Substitutions in a nanobody against the FDX-ACB domain of human mitochondrial phenylalanine-tRNA ligase

The target, the FDX-ACB domain: SKYPAVINDISFWLPSENYAENDFYDLVRTIGGDLVEKVDLIDKFVHPKTHKTSHCYRITYRHMERTLSQREVRHIHQALQEAAVQLLGVEGR

The starting nanobody (VHH): QLQLVESGGGLVQAGGSMRLSCAASRNISRTPNGWHRQAPGKQRELVAKILVDTINYADSVKGRFTISRDNTKNTVYLQMNSLKVEDTAVYYCAAADLERGEMYWGQGTQVTVSS

Co-folded model of the target and the binder:
């Protein structure tokens, strides 16, 4: 696409059980649909004191036929963040 | 705006079964959905979720509860079998509202399991 990408990161602490990366990718596909060009896991971190694991994903938003507005990307990204907390059990970082 | 209405709760004996329904005001066939519950004095907890390609359950209900979706009725179900007293709670349906960027919740339905 010749239209610019909008890149947003999402980081969260994983629950102690029942987290699968495929659940996150499915959630992103559901919420972002065709506006999500790619999702990259860009960081994994284990907190030395709490032993919690954190993942950071980079989401590249792009439309094939127009420039995305800041507001529409913000709404999609906010929905993703809230859904990850409520449906995947993650804790926002 | 998305509206969710839970139904099907009530009183049931331990070992019994019950099916909860969550009717949505619009198409939810590709929307992340979940069932949560809140027992007295406890925090609300995720019980089951249904995404596009995956279904997951809390460990405490695996093998006893089944989440499903009927796209023709815009309804998500929670089939609860082999109910235990500790399953007593208010059960809430949740779904993502992609137009508003937030999760929406129903009002809840009470499930009471007697010994």
């Amino acid at each position: 696409s010749k239209y610019p990408a909008v890149i947003n990161d999402i980081s969260f602490w994983l629950p102690s059980e029942n987290y699968a990366e495929n659940d996150f990718y499915d959630l992103v596909r559901t919420i972002g649909g065709d506006l999500v060009e790619k999702v990259d896991l860009i960081d994994k971190f284990v907190h030395p004191k709490t032993h919690k694991t954190s993942h950071c994903y980079r989401i590249t938003y792009r439309h094939m036929e127009r420039t995305l507005s800041q507001r529409e990307v913000r709404h999609i990204h906010q929905a993703l963040q809230e859904a990850a907390v409520q449906l995947l059990g993650v804790e926002g970082r | 705006q998305l509206q969710l209405v839970e139904s099907g709760g009530g009183l049931v004996q331990a070992g019994g079964s019950m099916r909860l329904s969550c009717a949505a005001s619009r198409n939810i066939s590709r929307t992340p959905n979940g069932w949560h519950r809140q027992a007295p004095g406890k925090q609300r907890e995720l019980v089951a979720k249904i995404l596009v390609d995956t279904i997951n359950y809390a460990d405490s209900v695996k093998g006893r509860f089944t989440i499903s979706r009927d796209n023709t009725k815009n309804t998500v179900y929670l089939q609860m079998n082999s109910l235990k007293v500790e399953d007593t709670a208010v059960y809430y349906c949740a779904a993502a509202d992609l137009e508003r960027g937030e999760m929406y919740w129903g009002q809840g339905t009470q499930v009471t399991v007697s010994s």

The target site is mostly helical. One stretch presents Asn22, the acidic Asp23 and Asp26, then Leu27, Thr30 and Ile31, with Glu17 and Asn18 in a nearby loop. Another presents His75, Ile76, Ala79, Glu82, Ala83, Gln86, Leu87 and Leu88. Numbering is sequential along each chain and follows no antibody scheme.

All structures and binding effects here are model predictions, so experiments might show something different. Each mutant is compared with its parent, the best design up to that point. The first parent is the starting nanobody, which cannot be placed reliably on the target.

The first mutant changes leucine 98 to methionine in CDR3, where the original contacts are unknown. The substitution is predicted to be neutral, and the parent stays. The binding orientation remains uncertain, so there is no structural account to give of this exchange of similar hydrophobic side chains.

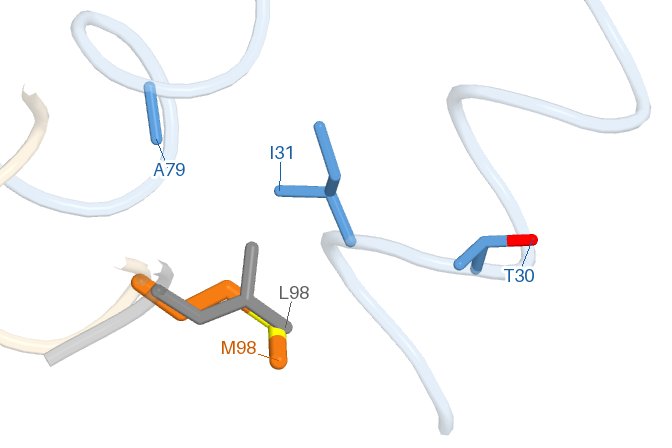
Leucine 98 to methionine near target Thr30, Ile31 and Ala79, with the old side chain in gray, the new one in orange and target residues in blue. Each close-up shows one of several predicted models, with close polar atoms joined by dashes; the description keeps to bonds found in a majority of the models.

Also in CDR3, methionine 103 to leucine replaces another residue whose partners cannot be assigned. The modelled interaction is essentially unchanged, and methionine stays. With neither design reliably placed, the result says little about what this position prefers.

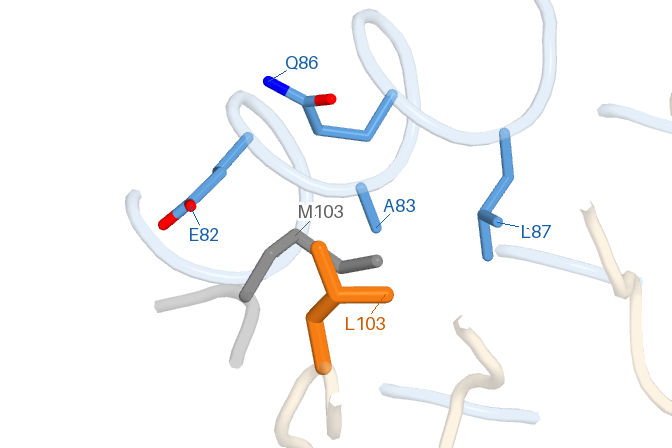
Methionine 103 to leucine, with target Glu82, Ala83, Gln86 and Leu87.

Proline 32 to alanine in CDR1 comes together with leucine 98 to phenylalanine, again with no dependable contacts for the old residues. There is no predicted gain or loss, and neither is kept. Relaxing the backbone at one position and adding a ring at the other leaves the orientation unresolved.

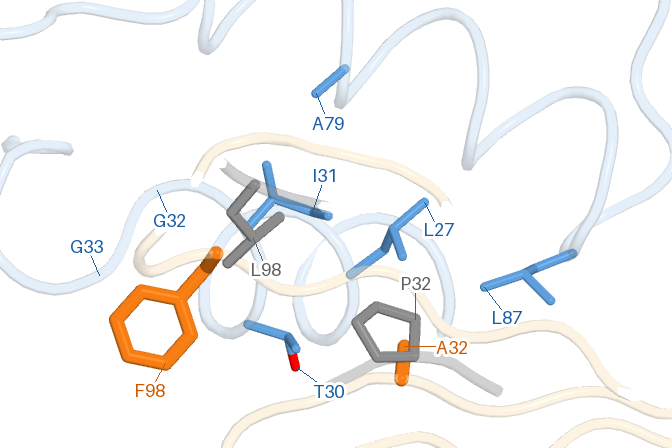
Proline 32 to alanine and leucine 98 to phenylalanine, with target residues including Leu27, Thr30, Ile31, Ala79 and Leu87.

The next mutant pairs aspartate 53 to leucine in CDR2 with glycine 101 to leucine in CDR3, whose original contacts are likewise unknown. It is predicted to boost binding greatly and becomes the parent. The nanobody now has a defined placement: Leu53 lies against target Asp26 and hydrogen-bonds to it through the backbone, while Leu101 meets target His75, Ile76 and Ala79. Removing a negative charge beside Asp26 may relieve repulsion, and Leu101 may cover a surface that glycine cannot reach. The pair shares the credit, since neither is tested alone.

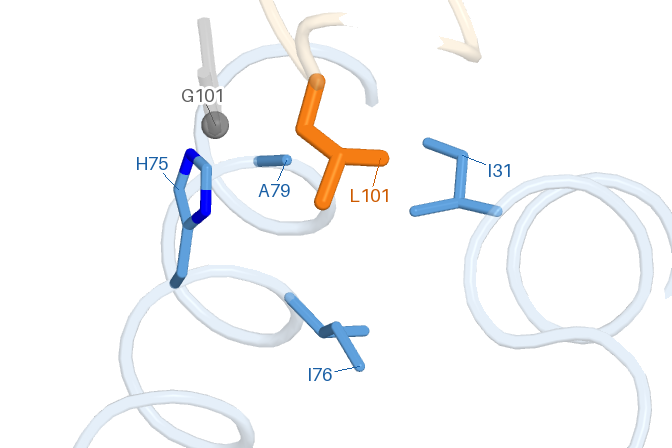
Glycine 101 to leucine, with target Ile31, His75, Ile76 and Ala79.

Arginine 100 to serine shortens a CDR3 residue that only grazes target His75. The mutant outperforms its parent in silico, and Ser100 is carried forward. Serine makes the same marginal contact, so the contacts do not explain the gain. Possibly a long, charged side chain is a burden where it has no good partner.

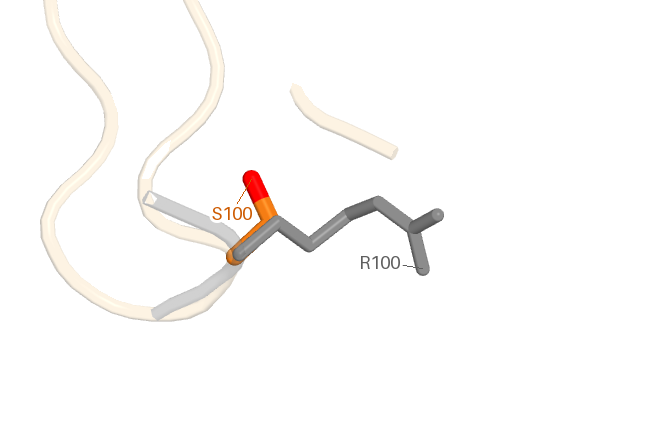
Arginine 100 to serine, with no target residue near enough to be drawn.

Leucine 53 to arginine alters the CDR2 residue that rests against target Asp26 and bonds to it through the backbone. The effect is predicted to be neutral, so leucine stays. Arginine preserves both interactions and adds a salt bridge to Asp26, but binder Val52 loses its backbone hydrogen bond to that aspartate, and binder Lys49 its close packing with target Asp23. These losses may cancel the benefit of the charge pair.

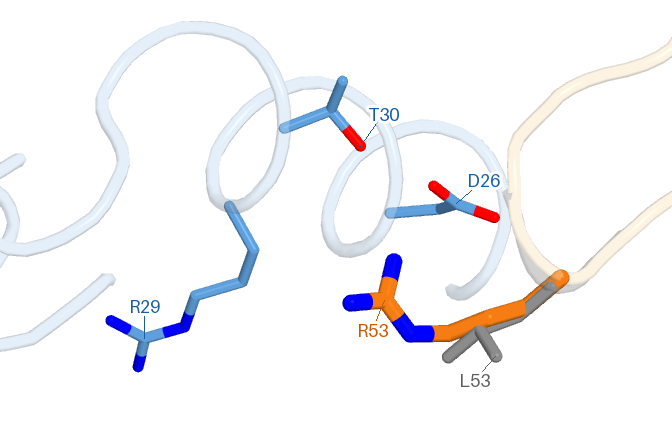
Leucine 53 to arginine, with target Asp26, Arg29 and Thr30.

At the same position, leucine 53 to threonine puts a small polar side chain beside target Asp26. The modelled interaction gets slightly weaker, and the parent is unchanged. Threonine retains the backbone bond and exchanges leucine's packing for another hydrogen bond to Asp26, while binder Asp59 gains a backbone bond to target Glu17. As with arginine, an added polar contact brings no advantage, perhaps because water already satisfies these groups well.

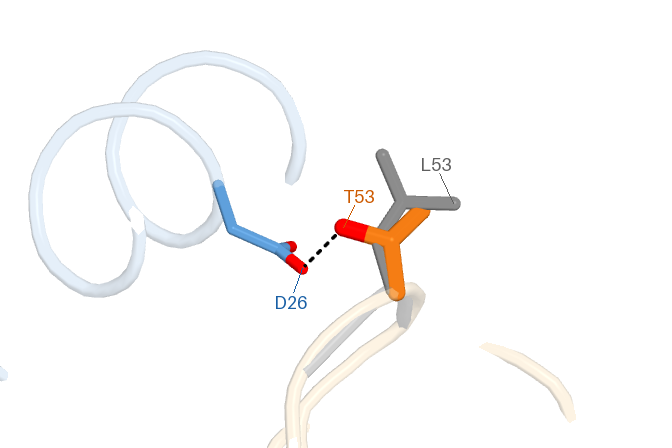
Leucine 53 to threonine, with target Asp26.

Glycine 34 to valine in CDR1 is combined with tyrosine 57 to tryptophan in CDR2. Gly34 just brushes target Leu87, and the Tyr57 backbone hydrogen-bonds to target Asn18. The result is a large predicted loss, and both are dropped. Trp57 keeps the backbone bond, and Val34 and binder Pro32 now press against Leu87. Despite new hydrogen bonds elsewhere, the nanobody's framework Leu46 loses target Leu87 and Leu88, and its Lys62 loses Asn18. Valine may take up room that Leu87 needs, although the tryptophan could also be responsible.

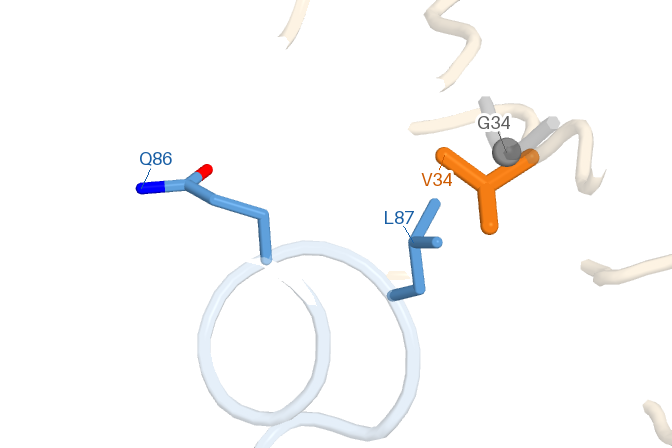
Glycine 34 to valine, with target Gln86 and Leu87.

Alanine 96 to phenylalanine enlarges a CDR3 residue in faint contact with target Ile31, Ala83 and Leu87. This is predicted to be slightly beneficial, and the mutant becomes the parent. The ring settles against target Ile31, Ala79 and Ala83, plausibly filling a hydrophobic space left open by the small alanines. Binder Leu98 gives up its own contact with Ile31, which may limit the gain.

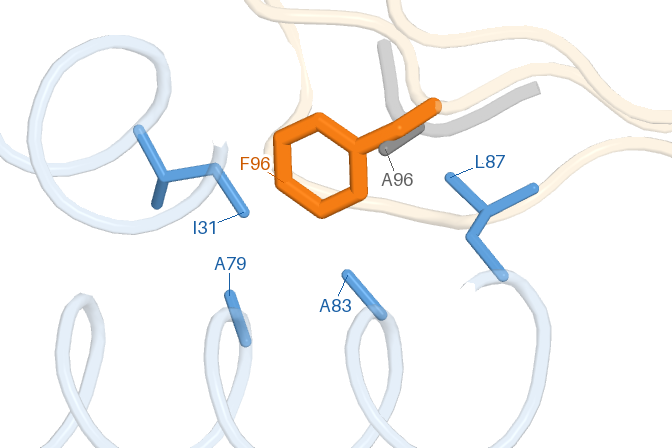
Alanine 96 to phenylalanine, with target Ile31, Ala79, Ala83 and Leu87.

Threonine 54 to alanine removes a hydroxyl from CDR2. Thr54 sits against target Asn22, hydrogen-bonds to Asp23 and Asp26, and also reaches Asp26 through its backbone. The substitution is predicted to diminish binding and is not kept. Alanine only skims the aspartates, and hydrogen bonds from binder Val52 to Asp26 and from binder Asn56 to Asp23 also disappear. The hydroxyl probably helps hold this loop against the acidic patch.

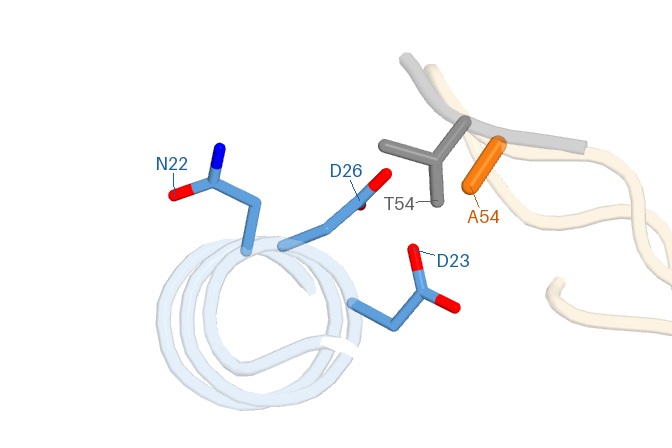
Threonine 54 to alanine, with target Asn22, Asp23 and Asp26.

Lysine 49 to tryptophan replaces a CDR2 residue that forms a salt bridge with target Asp23 and lies along target Leu88. In silico, this mutant underperforms by a wide margin, so lysine stays. Tryptophan contacts target Leu87, as binder Pro32 and Leu51 now do, but the salt bridge is gone, along with the nanobody's packing at several neighbouring points. The likely lesson is that extra hydrophobic contact cannot replace a slender side chain that serves both a charged and a nonpolar partner.

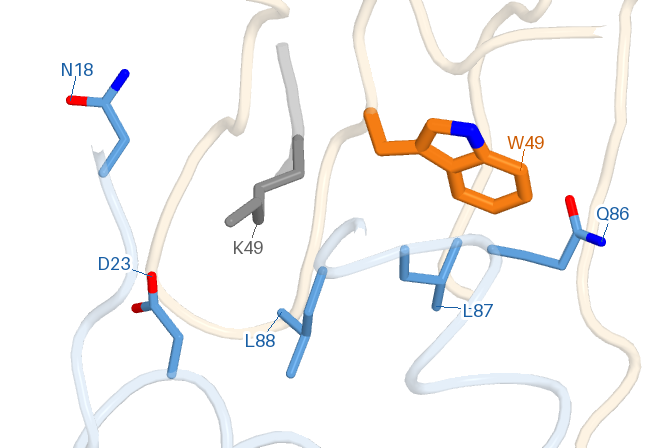
Lysine 49 to tryptophan, with target Asn18, Asp23, Gln86, Leu87 and Leu88.

Leucine 53 to threonine is next paired with threonine 54 to glycine. In this parent, Leu53 makes its backbone bond to target Asp26, and Thr54 engages target Asn22, Asp23 and Asp26. The modelled interaction gets weaker, and the pair is set aside. Thr53 adds a hydrogen bond to Asp26, but Gly54 has no lasting contact with the target. Given the single mutants, position 54 probably accounts for much of the loss, and a hydroxyl next door does not appear to compensate.

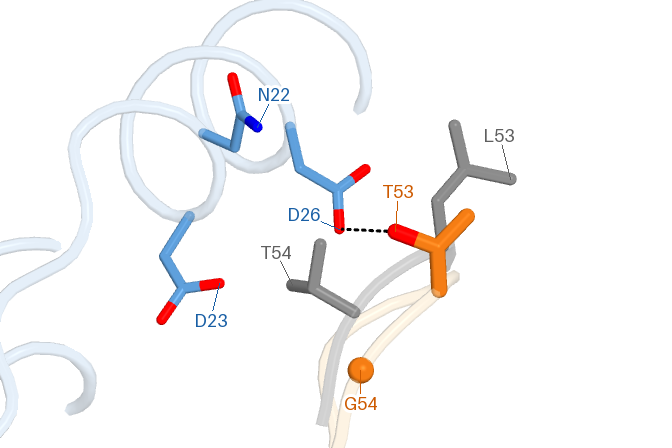
Threonine 54 to glycine and leucine 53 to threonine, with target Asn22, Asp23 and Asp26.

Threonine 54 to serine removes only a methyl group from the residue facing target Asn22, Asp23 and Asp26. Predicted binding stays about level, and the parent keeps threonine. Serine holds on to the hydrogen bond with Asp23, though threonine's other contacts go, as does the bond from binder Asn56 to Asp23. Set beside alanine and glycine, this suggests that a hydroxyl reaching Asp23 is the important feature.

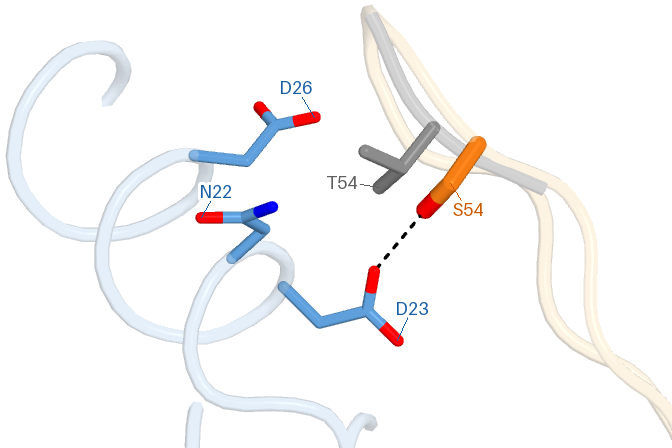
Threonine 54 to serine, with target Asn22, Asp23 and Asp26.

Another mutant combines threonine 54 to arginine with leucine 101 to tyrosine. Thr54 bonds to the target's aspartate pair, while Leu101 touches target His75 and Ile76. The combination is predicted to be deleterious and is not carried forward. Yet Arg54 forms a salt bridge with target Asp23 and keeps the backbone bond to Asp26, and Tyr101 adds target Ile31 to leucine's partners. These contacts do not explain the loss. Either larger side chain could be awkward to accommodate, and their effects cannot be separated.

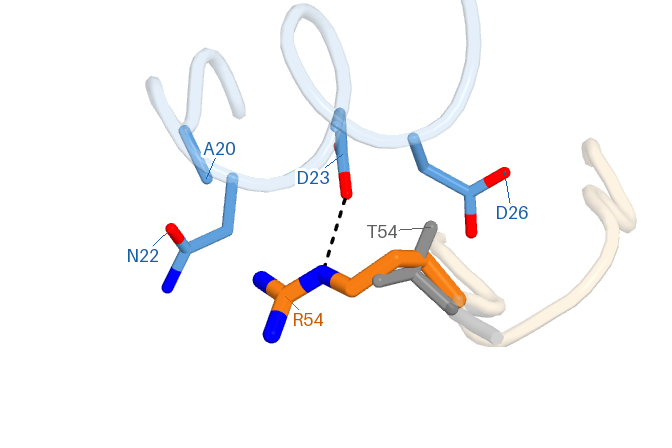
Threonine 54 to arginine, with target Ala20, Asn22, Asp23 and Asp26.

Valine 52 to histidine changes a CDR2 residue that leans on target Thr30 and makes a backbone hydrogen bond to target Asp26. The mutant matches its parent in silico, and valine stays. Histidine keeps the backbone bond but loses Thr30. Packing gained on target Asp26, Leu27 and Ile31 may offset this and further losses at target Glu17 and Asn18.

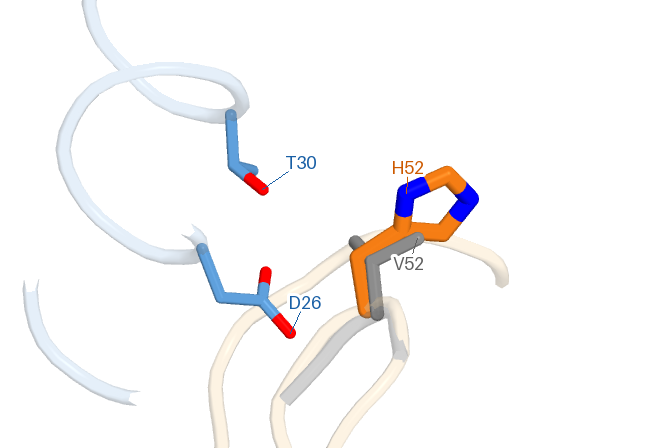
Valine 52 to histidine, with target Asp26 and Thr30.

In CDR1, asparagine 33 to methionine replaces a residue with only a glancing contact to target Leu87. The modelled interaction gets stronger, and Met33 joins the parent. Methionine is no more engaged with Leu87, but binder Leu98 regains its contact with target Ile31. The benefit may therefore be indirect, perhaps through better support of the nanobody's own loops.

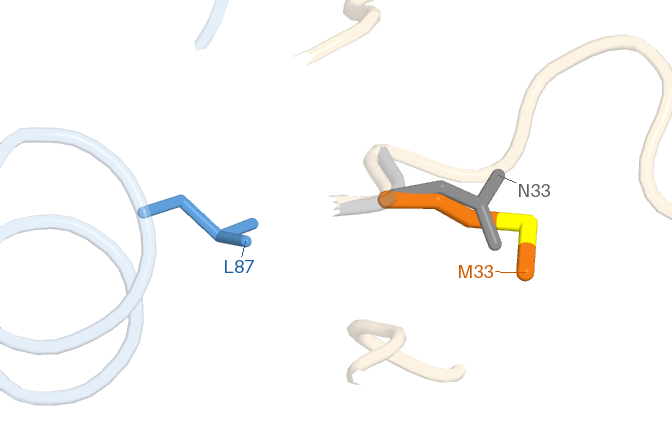
Asparagine 33 to methionine, with target Leu87.

Glycine 34 to glutamate comes with leucine 98 to tryptophan. Gly34 lies just within reach of target Leu87, and Leu98 covers target Thr30 and Ile31. The pair is predicted to diminish binding sharply, and neither is kept. Trp98 retains leucine's partners, while Glu34 makes only slight contact with target Gln86 and Leu87. Binder Pro32 shifts from target Leu27 and Thr30 to Leu87, and binder His36 loses its hydrogen bond to the Gln86 backbone. Bulk and charge at position 34 may unsettle the fit, echoing the valine mutant, but Trp98 cannot be ruled out.

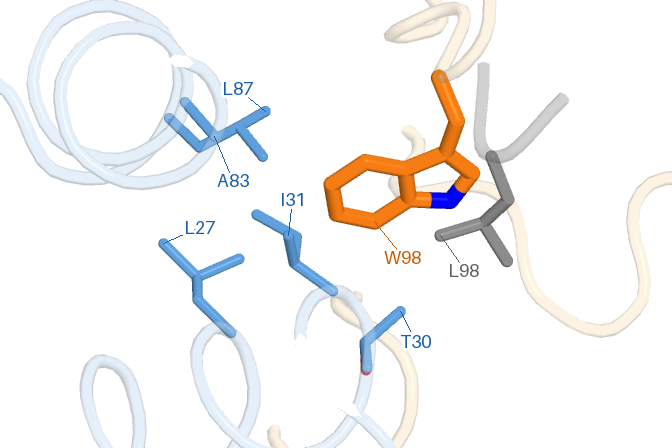
Leucine 98 to tryptophan, with target Leu27, Thr30, Ile31, Ala83 and Leu87.

Phenylalanine 96 to leucine trims the CDR3 side chain that spans target Ile31, Ala79 and Ala83. It is predicted to be neutral, and phenylalanine stays. Leucine keeps only Ile31, which binder Leu98 loses. Meanwhile binder His36 and Arg44 gain contacts with target Gln86, and binder Leu101 with target Ile76. Small adjustments across the interface seem to make up for the missing ring.

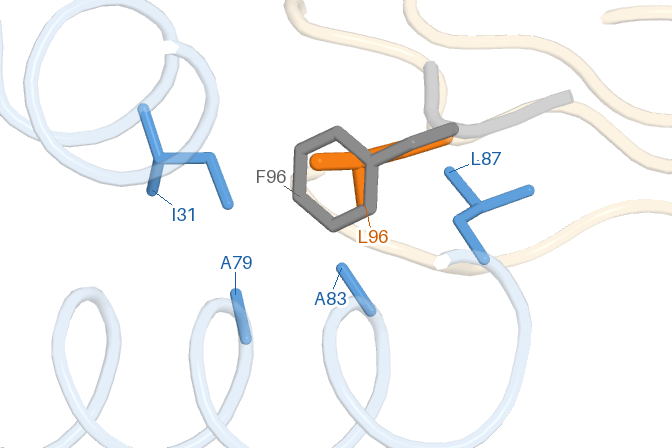
Phenylalanine 96 to leucine, with target Ile31, Ala79, Ala83 and Leu87.

The best design overall carries asparagine 33 to methionine, aspartate 53 to leucine, alanine 96 to phenylalanine, arginine 100 to serine and glycine 101 to leucine. It far outperforms the starting nanobody in silico, and its interface is modelled with confidence.

Its sequence is: QLQLVESGGGLVQAGGSMRLSCAASRNISRTPMGWHRQAPGKQRELVAKILVLTINYADSVKGRFTISRDNTKNTVYLQMNSLKVEDTAVYYCAAFDLESLEMYWGQGTQVTVSS

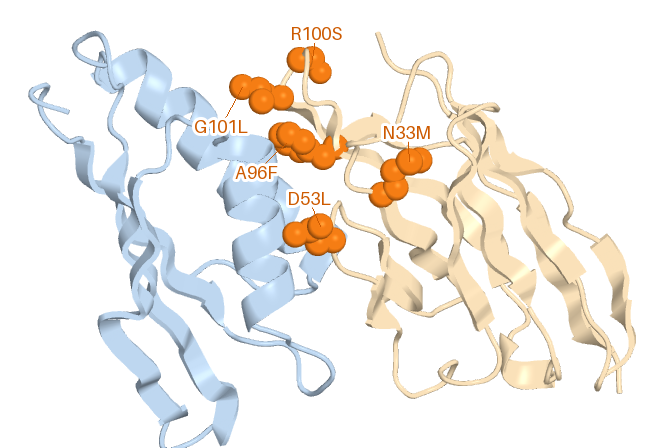
The whole final complex, with the target in pale blue, the nanobody in pale orange and the side chains that differ from the start as orange spheres.

The predictions favor a binder that meets the target's acidic patch with hydrogen-bond donors and a well-placed positive charge. In CDR2, that means Lys49 paired with target Asp23, a small hydroxyl residue at 54, either threonine or serine, and backbone hydrogen bonds from positions 52 to 54 to target Asp26. Side chains at 52 and 53 have more latitude: histidine is tolerated at 52 and arginine at 53, though aspartate at 53 is suspect. Binder Tyr57, Asp59 and Lys62 extend the polar contacts to target Asn18.

For the neighbouring nonpolar surface, the predictions favor hydrophobic side chains in CDR3: phenylalanine or leucine at 96 against target Ile31, Leu98 on target Thr30 and Ile31, and Leu101 beside target His75. Binder Pro32 covers target Leu27 and Thr30, while binder His36, Leu46, Met103 and Trp105 surround the target stretch from Gln86 to Leu88, although what these positions require is little explored. Met33 and Ser100 are favored in the nanobody despite making almost no direct contact.

The predictions argue against replacing Lys49 with a bulky aromatic residue or removing the hydroxyl at 54. They also favor keeping glycine at 34, with the caution that both mutants there carry a second substitution. An added salt bridge or hydrogen bond is not enough reason to accept a substitution, since several mutants gain one with no predicted improvement in binding.